# A nanobody against a streptococcal sensor histidine kinase

The surface covered by this nanobody is a patch of β-strands and adjoining loops on a sensor histidine kinase from Streptococcus. It presents aromatic and aliphatic side chains alongside polar and charged ones. All structures and binding effects described here are computed predictions, and none has been measured.

Target sequence: MLTIKADLVQTLLGRGEVVKAQEEVADLQTITKHAMQNVRQIVGSLKDHQIAQELVVIRKMLELAGVDFHIEGESVVKALPTDLQSKTAMILRELVNNLMKHSQAKKCSLRFNRDQNHVYLFYHDDVLGFSDLDGQELHSIKERLIPLQGQVRITSLSKPTEIIVSIPIKE

Starting nanobody: QWQLVESGGGLVQAGGSLRLSCTASGFTIDIHNLGWYRQTAGNEREWVAFISVFGTTKYADSVKGRFTISRDNAKNTVYLQMNSLKPEDTAVYYCAAEHPADGPLSWGQGTPVTVSS

Predicted complex (target, then binder):
Amino acid sequence: MLTIKADLVQTLLGRGEVVKAQEEVADLQTITKHAMQNVRQIVGSLKDHQIAQELVVIRKMLELAGVDFHIEGESVVKALPTDLQSKTAMILRELVNNLMKHSQAKKCSLRFNRDQNHVYLFYHDDVLGFSDLDGQELHSIKERLIPLQGQVRITSLSKPTEIIVSIPIKE
Amino acid sequence: QWQLVESGGGLVQAGGSLRLSCTASGFTIDIHNLGWYRQTAGNEREWVAFISVFGTTKYADSVKGRFTISRDNAKNTVYLQMNSLKPEDTAVYYCAAEHPADGPLSWGQGTPVTVSS
Repeated sequence: MLTIKADLVQTLLGRGEVVKAQEEVADLQTITKHAMQNVRQIVGSLKDHQIAQELVVIRKMLELAGVDFHIEGESVVKALPTDLQSKTAMILRELVNNLMKHSQAKKCSLRFNRDQNHVYLFYHDDVLGFSDLDGQELHSIKERLIPLQGQVRITSLSKPTEIIVSIPIKE
Repeated sequence: QWQLVESGGGLVQAGGSLRLSCTASGFTIDIHNLGWYRQTAGNEREWVAFISVFGTTKYADSVKGRFTISRDNAKNTVYLQMNSLKPEDTAVYYCAAEHPADGPLSWGQGTPVTVSS
């Protein structure tokens, strides 16, 4: 686990064991590069199922960060047209990137649902929320939603963060 | 018909308890955020409690620690447990459902609660 190696590096530095700390950092760098290469290879092999690829990536990233990840309703979004899956995947990546940037989070939950007219993404994490949401991170998500005529709502800004994304279904 | 129907209101002495229920018909609540509001004569409706699709709860300061909102999606019902009731809790109580797409709240018809001293 990357967290265990990071703790070891801090311990070694605290004891003045710089050479050993440098060796553990080098191991960390190698593990991270290999993990990212494996993720890119998986994504490349699953090109036709954009949301499935993104969920593989997200699960790996959160596992490496020690975040419990729970998901419901995958089948709903996997049944959408490919372009809508791709747009949903980009929004989801933006949400998870925000979690990783600001995170002391221990838990992240996603729920996909739909009705006749919309697909919904319900996002929840246990972080102190987007206190810097003067518009920058939400603005990026809103920009991705404009071509889809979608909307984003924040129903809880902090502890927990809860966001609802809705995208119309058009044939 | 899409409806929200409140029940469980009535007359109760100060310090007592009531449990309000609100059942949806014609739609399912599993994708809705839900809330309770109350209104006294001559005033605007006042938010009381909120529960998200994930079960996260929030309360108005005036009821915090005394009221508990809960949801049972299988029964298509939202509840408000009201303990340690005070005369100032006297109002008509409304449940509300928020559709995740941007639209107006769906409201129930209201159930009156009277707390006597």

Numbering is sequential along each chain, not by an antibody scheme. In the starting model, binder I31 in CDR1, V53 and F54 in CDR2, and P100 in CDR3 gather around target F122. Binder S52 and T56 hydrogen-bond to target E162, and binder E98 forms a salt bridge with target R153. Each round alters the best design so far and is compared with it.

## The CDR2 and CDR3 flanks

Round 1 makes the change K58V in CDR2, and the design ranks worse. The lysine only grazes target T155 and S156, yet the valine variant cannot be placed reliably on the target. A long, polar side chain may suit this flank, although such light contacts do little to explain the result. K58 stays.

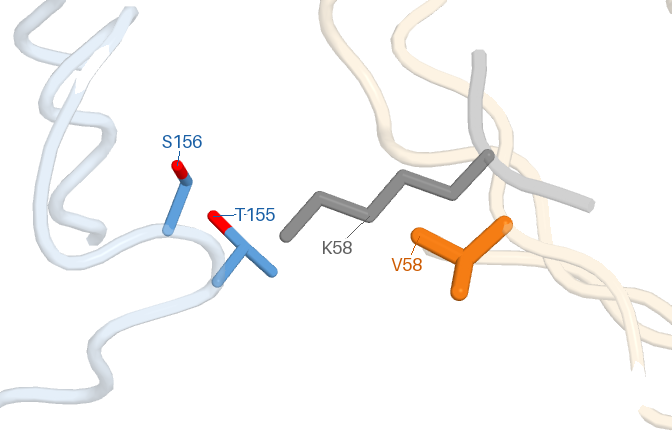
K58V is shown beside target T155 and S156, with the old side chain gray, the new one orange and target residues blue. Dashes in these pictures mark polar contacts in a single prediction; only those that persist from model to model count as bonds in the text.

In round 2, A101H in CDR3 improves the modelled interface. Alanine rests against target H118 alone, whereas histidine lies against H118, Q151 and S166 and hydrogen-bonds to H118 and S166. Binder E98 also gains packing against target R153. The imidazole ring probably suits this polar patch because it offers both surface and hydrogen-bonding atoms. H101 is carried forward.

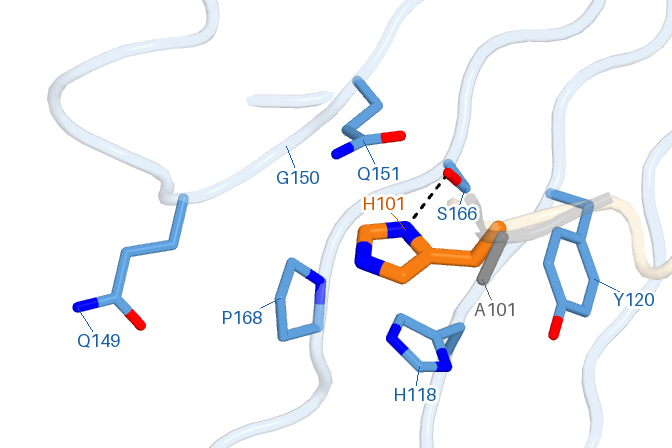
A101H is shown among target residues including H118, Y120, Q151 and S166.

## Around target F122 and E162

Round 3 combines I31E in CDR1 with S52R and V53I in CDR2, and the design ranks far worse. Before the changes, I31 sits against target N113, Y120 and F122, S52 bonds to E162, and V53 touches F122. The variant has no dependable binding pose. Charge beside the aromatic rings or bulk at position 52 could be responsible, but the effects cannot be separated.

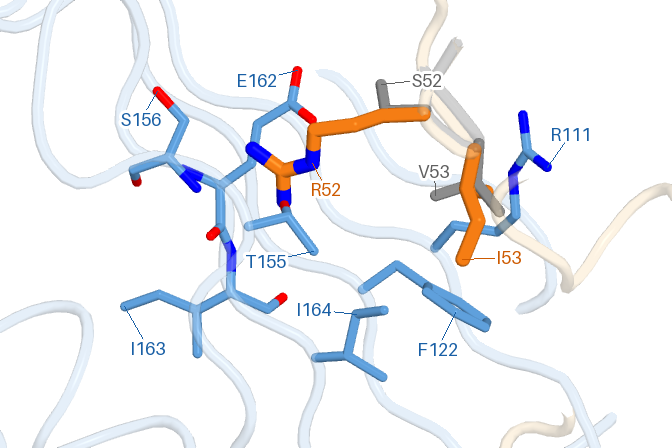
S52R and V53I are laid onto the earlier design's pose, near target R111, F122, E162 and I164.

Round 4 alters the same positions with I31V, S52N and V53I, and the modelled interface deteriorates sharply. The earlier packing around target F122 and the bond to E162 give way to an uncertain placement. As none of these changes adds charge, the region may be sensitive to shape as well. Neither set is kept.

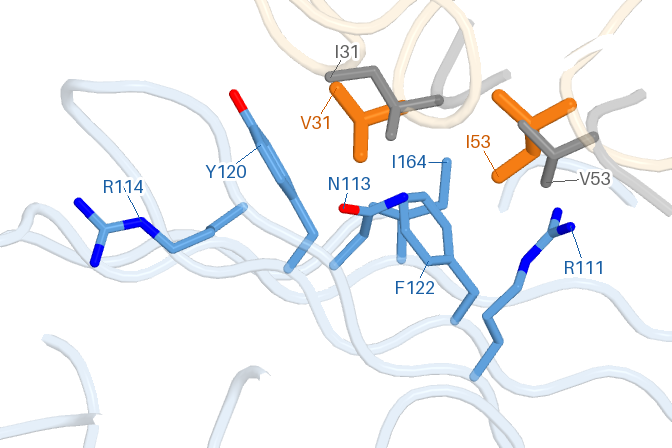
I31V and V53I appear with target R111, N113, Y120 and F122.

With P100E in CDR3, the round 5 design is much less likely to bind, by the model. Proline lies against target Y120 and F122, and no convincing complex emerges with glutamate. A flexible, charged side chain is presumably a poor substitute for a nonpolar ring that also restrains the loop.

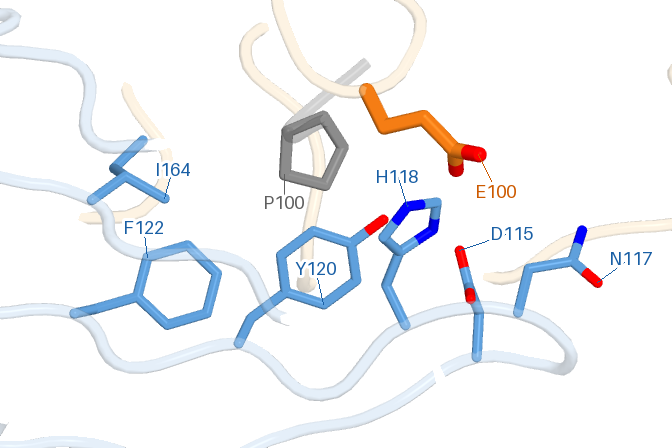
P100E is drawn with target H118, Y120, F122 and I164.

Round 6 joins N33I in CDR1 to P100Q and D102G in CDR3, and ranks far worse. Originally N33 brushes target T155 and I164, P100 meets Y120 and F122, and D102 has no lasting partner. The variant's contacts cannot be assigned with confidence. Loss of the proline would fit round 5, though the other changes may contribute.

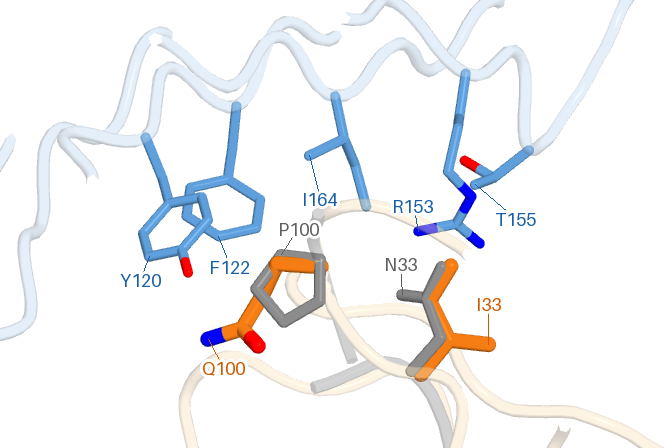
P100Q and N33I are shown with target Y120, F122, R153, T155 and I164.

V53Q, alone in round 7, is expected to reduce affinity greatly. Valine contacts the ring of target F122, while the glutamine variant finds no settled position on the target. This suggests that a polar amide is a poor match for that hydrophobic contact.

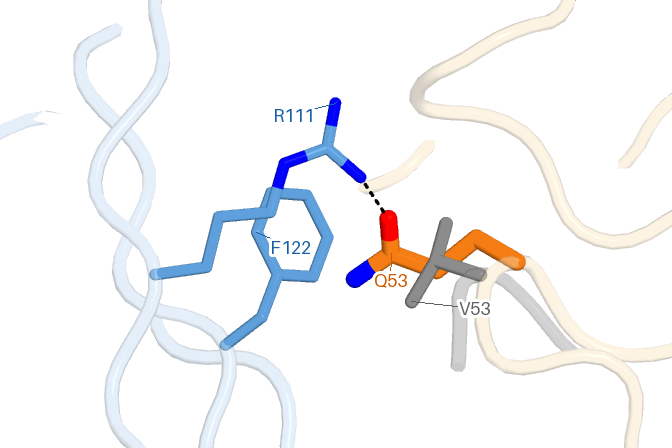
V53Q is shown next to target R111 and F122.

Round 8 introduces I31F, F54T and K58H, and the modelled interface deteriorates severely. The changes replace the isoleucine against target N113, Y120 and F122, the phenylalanine spanning F122, Y123, H124 and E162, and the lysine near S156. No reliable pose results. Crowding at 31 and lost surface at 54 are both plausible, but neither is isolated.

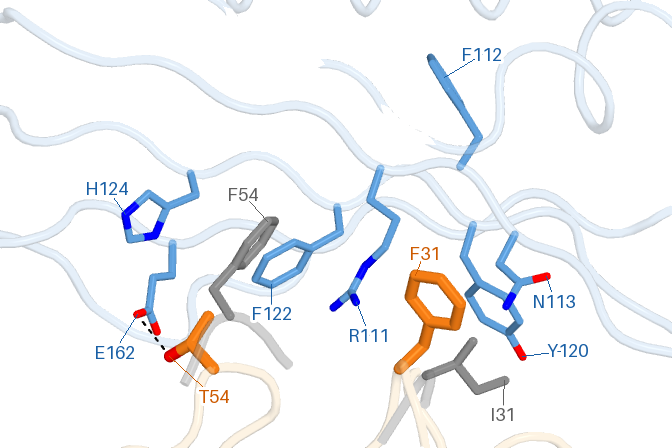
I31F and F54T appear with target N113, Y120, F122, H124 and E162.

Round 9 tests F54N by itself, and the design ranks far worse. The broad contact of the phenyl ring with target F122, Y123, H124 and E162 is replaced by an ill-defined arrangement. A small amide probably cannot cover the same stretch of strand surface. The best design so far still carries only A101H.

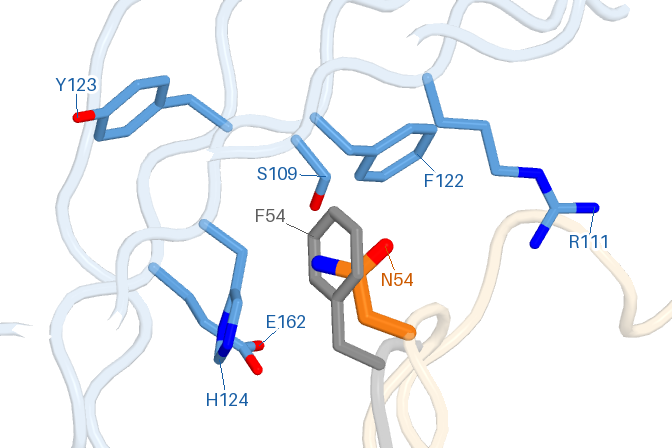
F54N is drawn with target S109, R111, F122, Y123, H124 and E162.

## CDR1 and CDR2 beside target R111, N113 and S156

Round 10 combines D30S in CDR1 with V53I and K58R in CDR2, and the design ranks far better. D30 had a backbone hydrogen bond with target R111 and another bond to N113, while S30 only skims N113. I53 keeps the valine's contact with F122 and adds a backbone hydrogen bond with R111. R58 bonds to target S156, which lysine scarcely reached. Elsewhere, binder F54 extends onto target S109 and R111, and binder E98 loses its packing against R153.

All three changes are carried forward, and none can take the credit alone. V53I also appears in rounds 3 and 4, which suggests that its companions caused those losses.

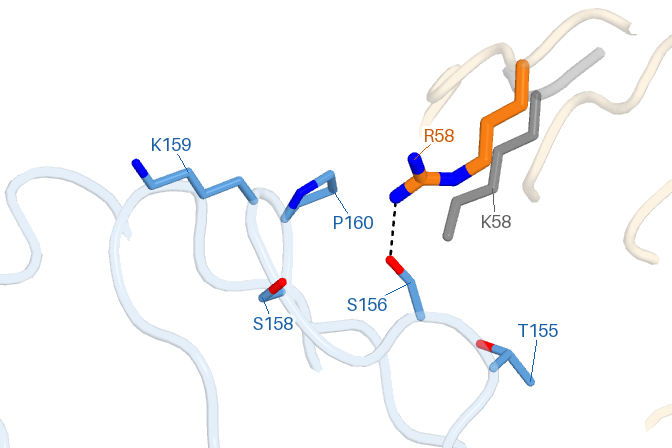
K58R is shown with target T155, S156, S158, K159 and P160.

In round 11, I53R makes the design far less likely to bind, by the model. Isoleucine provides packing against target F122 and a backbone bond with R111; with arginine, the binder's placement is uncertain. A positive charge near R111 may be unfavorable, and together with V53Q the result points to a need for a compact hydrophobic residue.

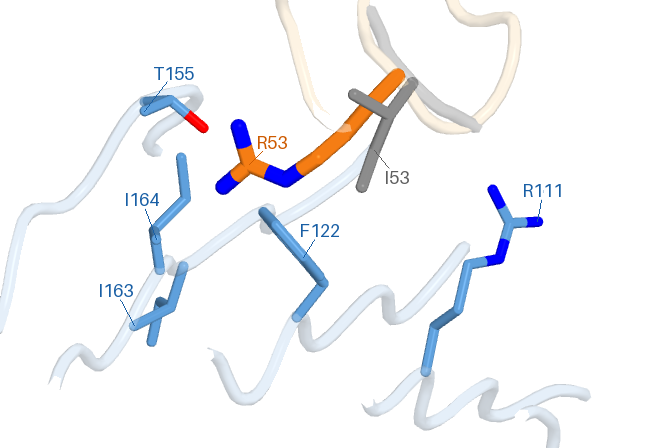
I53R is laid onto the earlier design's pose, with target R111, F122 and I164.

Round 12 makes the change R58S, and the modelled interface deteriorates markedly. The hydrogen bond to target S156 disappears, and serine makes no persistent contact in its place. Polarity alone seems insufficient: as with valine in round 1, the side chain is probably too short. R58 is retained.

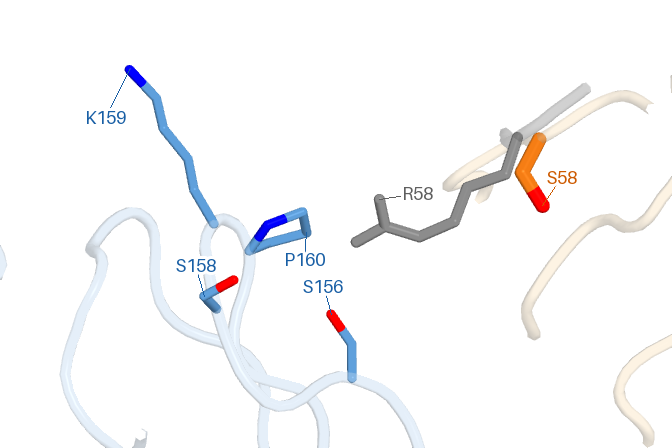
R58S appears with target S156, S158, K159 and P160.

I31N, in round 13, is expected to reduce affinity. Asparagine still lies against target N113 and F122 and adds a hydrogen bond to N113, but it loses the isoleucine's contact with Y120. The new bond apparently does not repay the lost hydrophobic packing, so I31 stays.

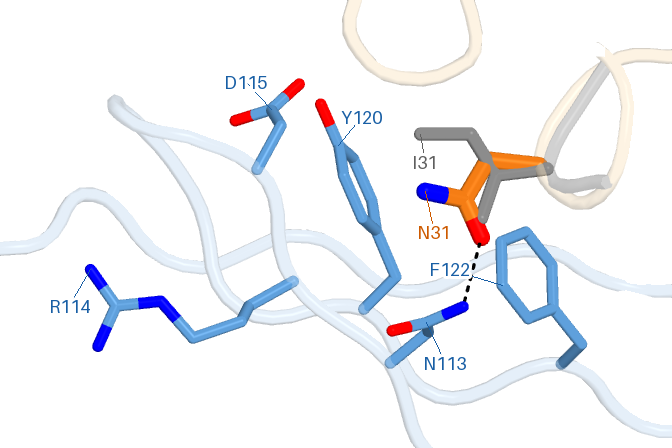
I31N is drawn with target N113, R114, D115, Y120 and F122.

## CDR3 near target Q151 and R153, and the neighboring loops

Round 14 restores the starting residue with H101A, and the design ranks far worse. In this background, histidine contacts target H118, Y120, Q151 and S166, with a hydrogen bond to S166 and a backbone bond with R153. Alanine keeps only the packing against H118 and Y120. Binder H99 gains a bond to target D115, and binder D102 gains packing and a salt bridge with R153, but these evidently do not compensate. The result agrees with round 2.

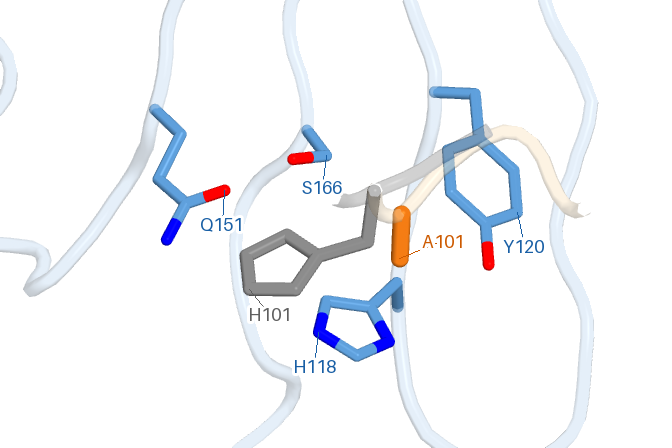
H101A is shown with target H118, Y120, Q151 and S166.

Round 15 brings together F54L, H101W and D102Q, and predicted affinity falls steeply. Beforehand, F54 covers the strands around target F122, H101 occupies the patch at H118 and S166, and D102 lightly touches Q151 and R153. The variant yields no trustworthy pose. Leucine lacks the flat ring and tryptophan may be too large, but the cause is unresolved.

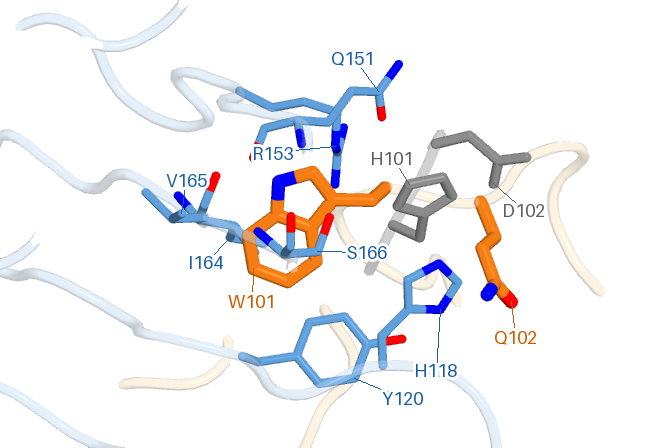
H101W and D102Q are laid onto the earlier design's pose, near target H118, Q151, R153 and S166.

With P104E in CDR3, round 16 ranks better. Neither proline nor glutamate makes a sustained contact with the target, so the contacts do not explain the gain. An effect on loop conformation or overall charge is possible. E104 joins the best design so far.

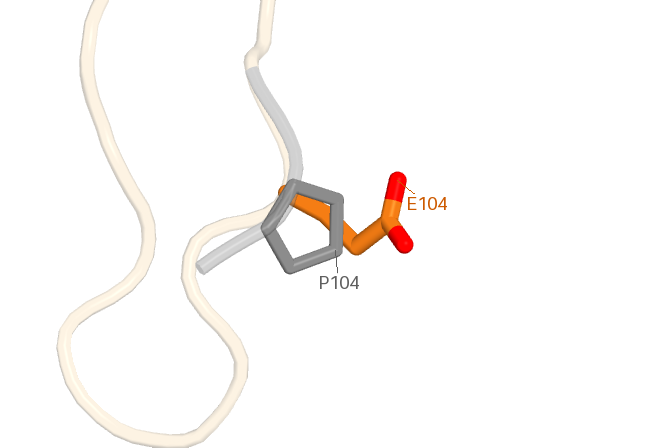
P104E is shown with no target residue close enough to be drawn.

In round 17, E98T in CDR3 leaves the design less likely to bind, by the model. Glutamate forms a salt bridge with target R153, whereas threonine has no stable partner. The shorter, neutral side chain presumably lacks both the reach and the charge for that pairing. E98 is kept.

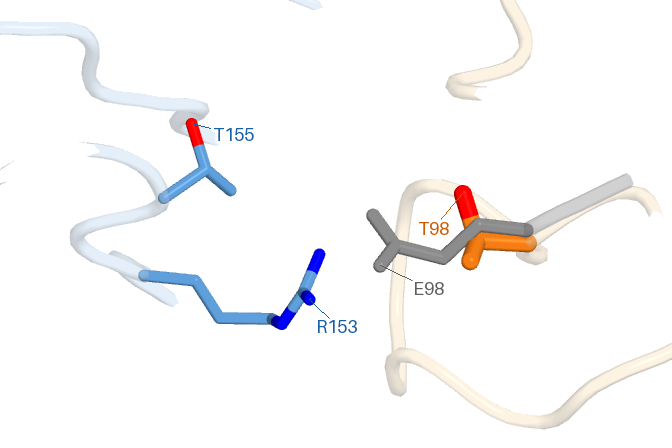
E98T appears beside target R153 and T155.

Round 18 makes the changes S30D in CDR1, S52D in CDR2 and G103Y in CDR3, and the modelled interface deteriorates greatly. S30 and G103 had only glancing contacts, with target N113 and R153 respectively, while S52 bonded to E162. The variant cannot be positioned with confidence. Repulsion between D52 and target E162 is a reasonable inference, though the other changes may also matter. None is kept.

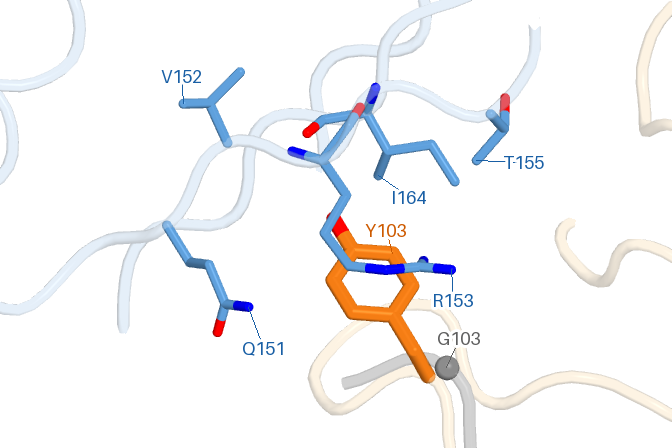
G103Y is laid onto the earlier design's pose, with target Q151, R153, T155 and I164.

## The interface as a whole

The best design overall comes from round 16 and carries D30S, V53I, K58R, A101H and P104E. It ranks far better than the starting nanobody, and its interface is predicted with confidence.

Final nanobody: QWQLVESGGGLVQAGGSLRLSCTASGFTISIHNLGWYRQTAGNEREWVAFISIFGTTRYADSVKGRFTISRDNAKNTVYLQMNSLKPEDTAVYYCAAEHPHDGELSWGQGTPVTVSS

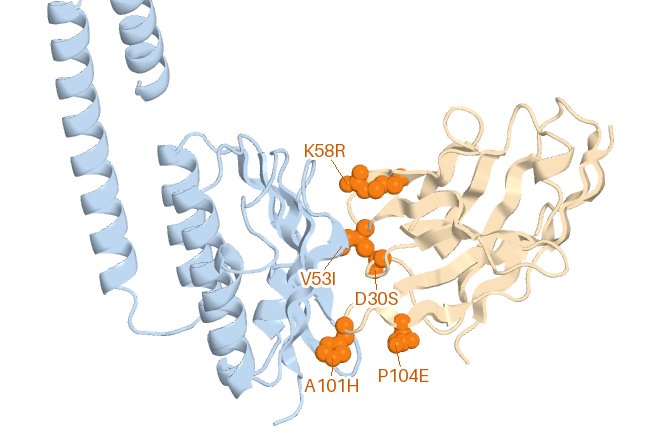
The whole final complex is shown with the target pale blue, the binder pale orange and the side chains that differ from the start as orange spheres.

The predictions favor a hydrophobic center over target Y120 and F122, built from isoleucine at binder position 31, a branched aliphatic residue at 53, phenylalanine at 54 and proline at 100. Around it, they favor polar side chains with enough reach: arginine at 58 for target S156, glutamate at 98 for R153, and histidine at 101 for H118, Q151 and S166. Small hydroxyl residues at 52 and 56 pair with target E162, although S52 is never changed alone and T56 is never varied. Glutamate at 104 is preferred to proline without a steady contact.

The changes to avoid, by these predictions, are polar or charged residues in the hydrophobic center, short side chains at 58 or 101, and loss of the acid at 98.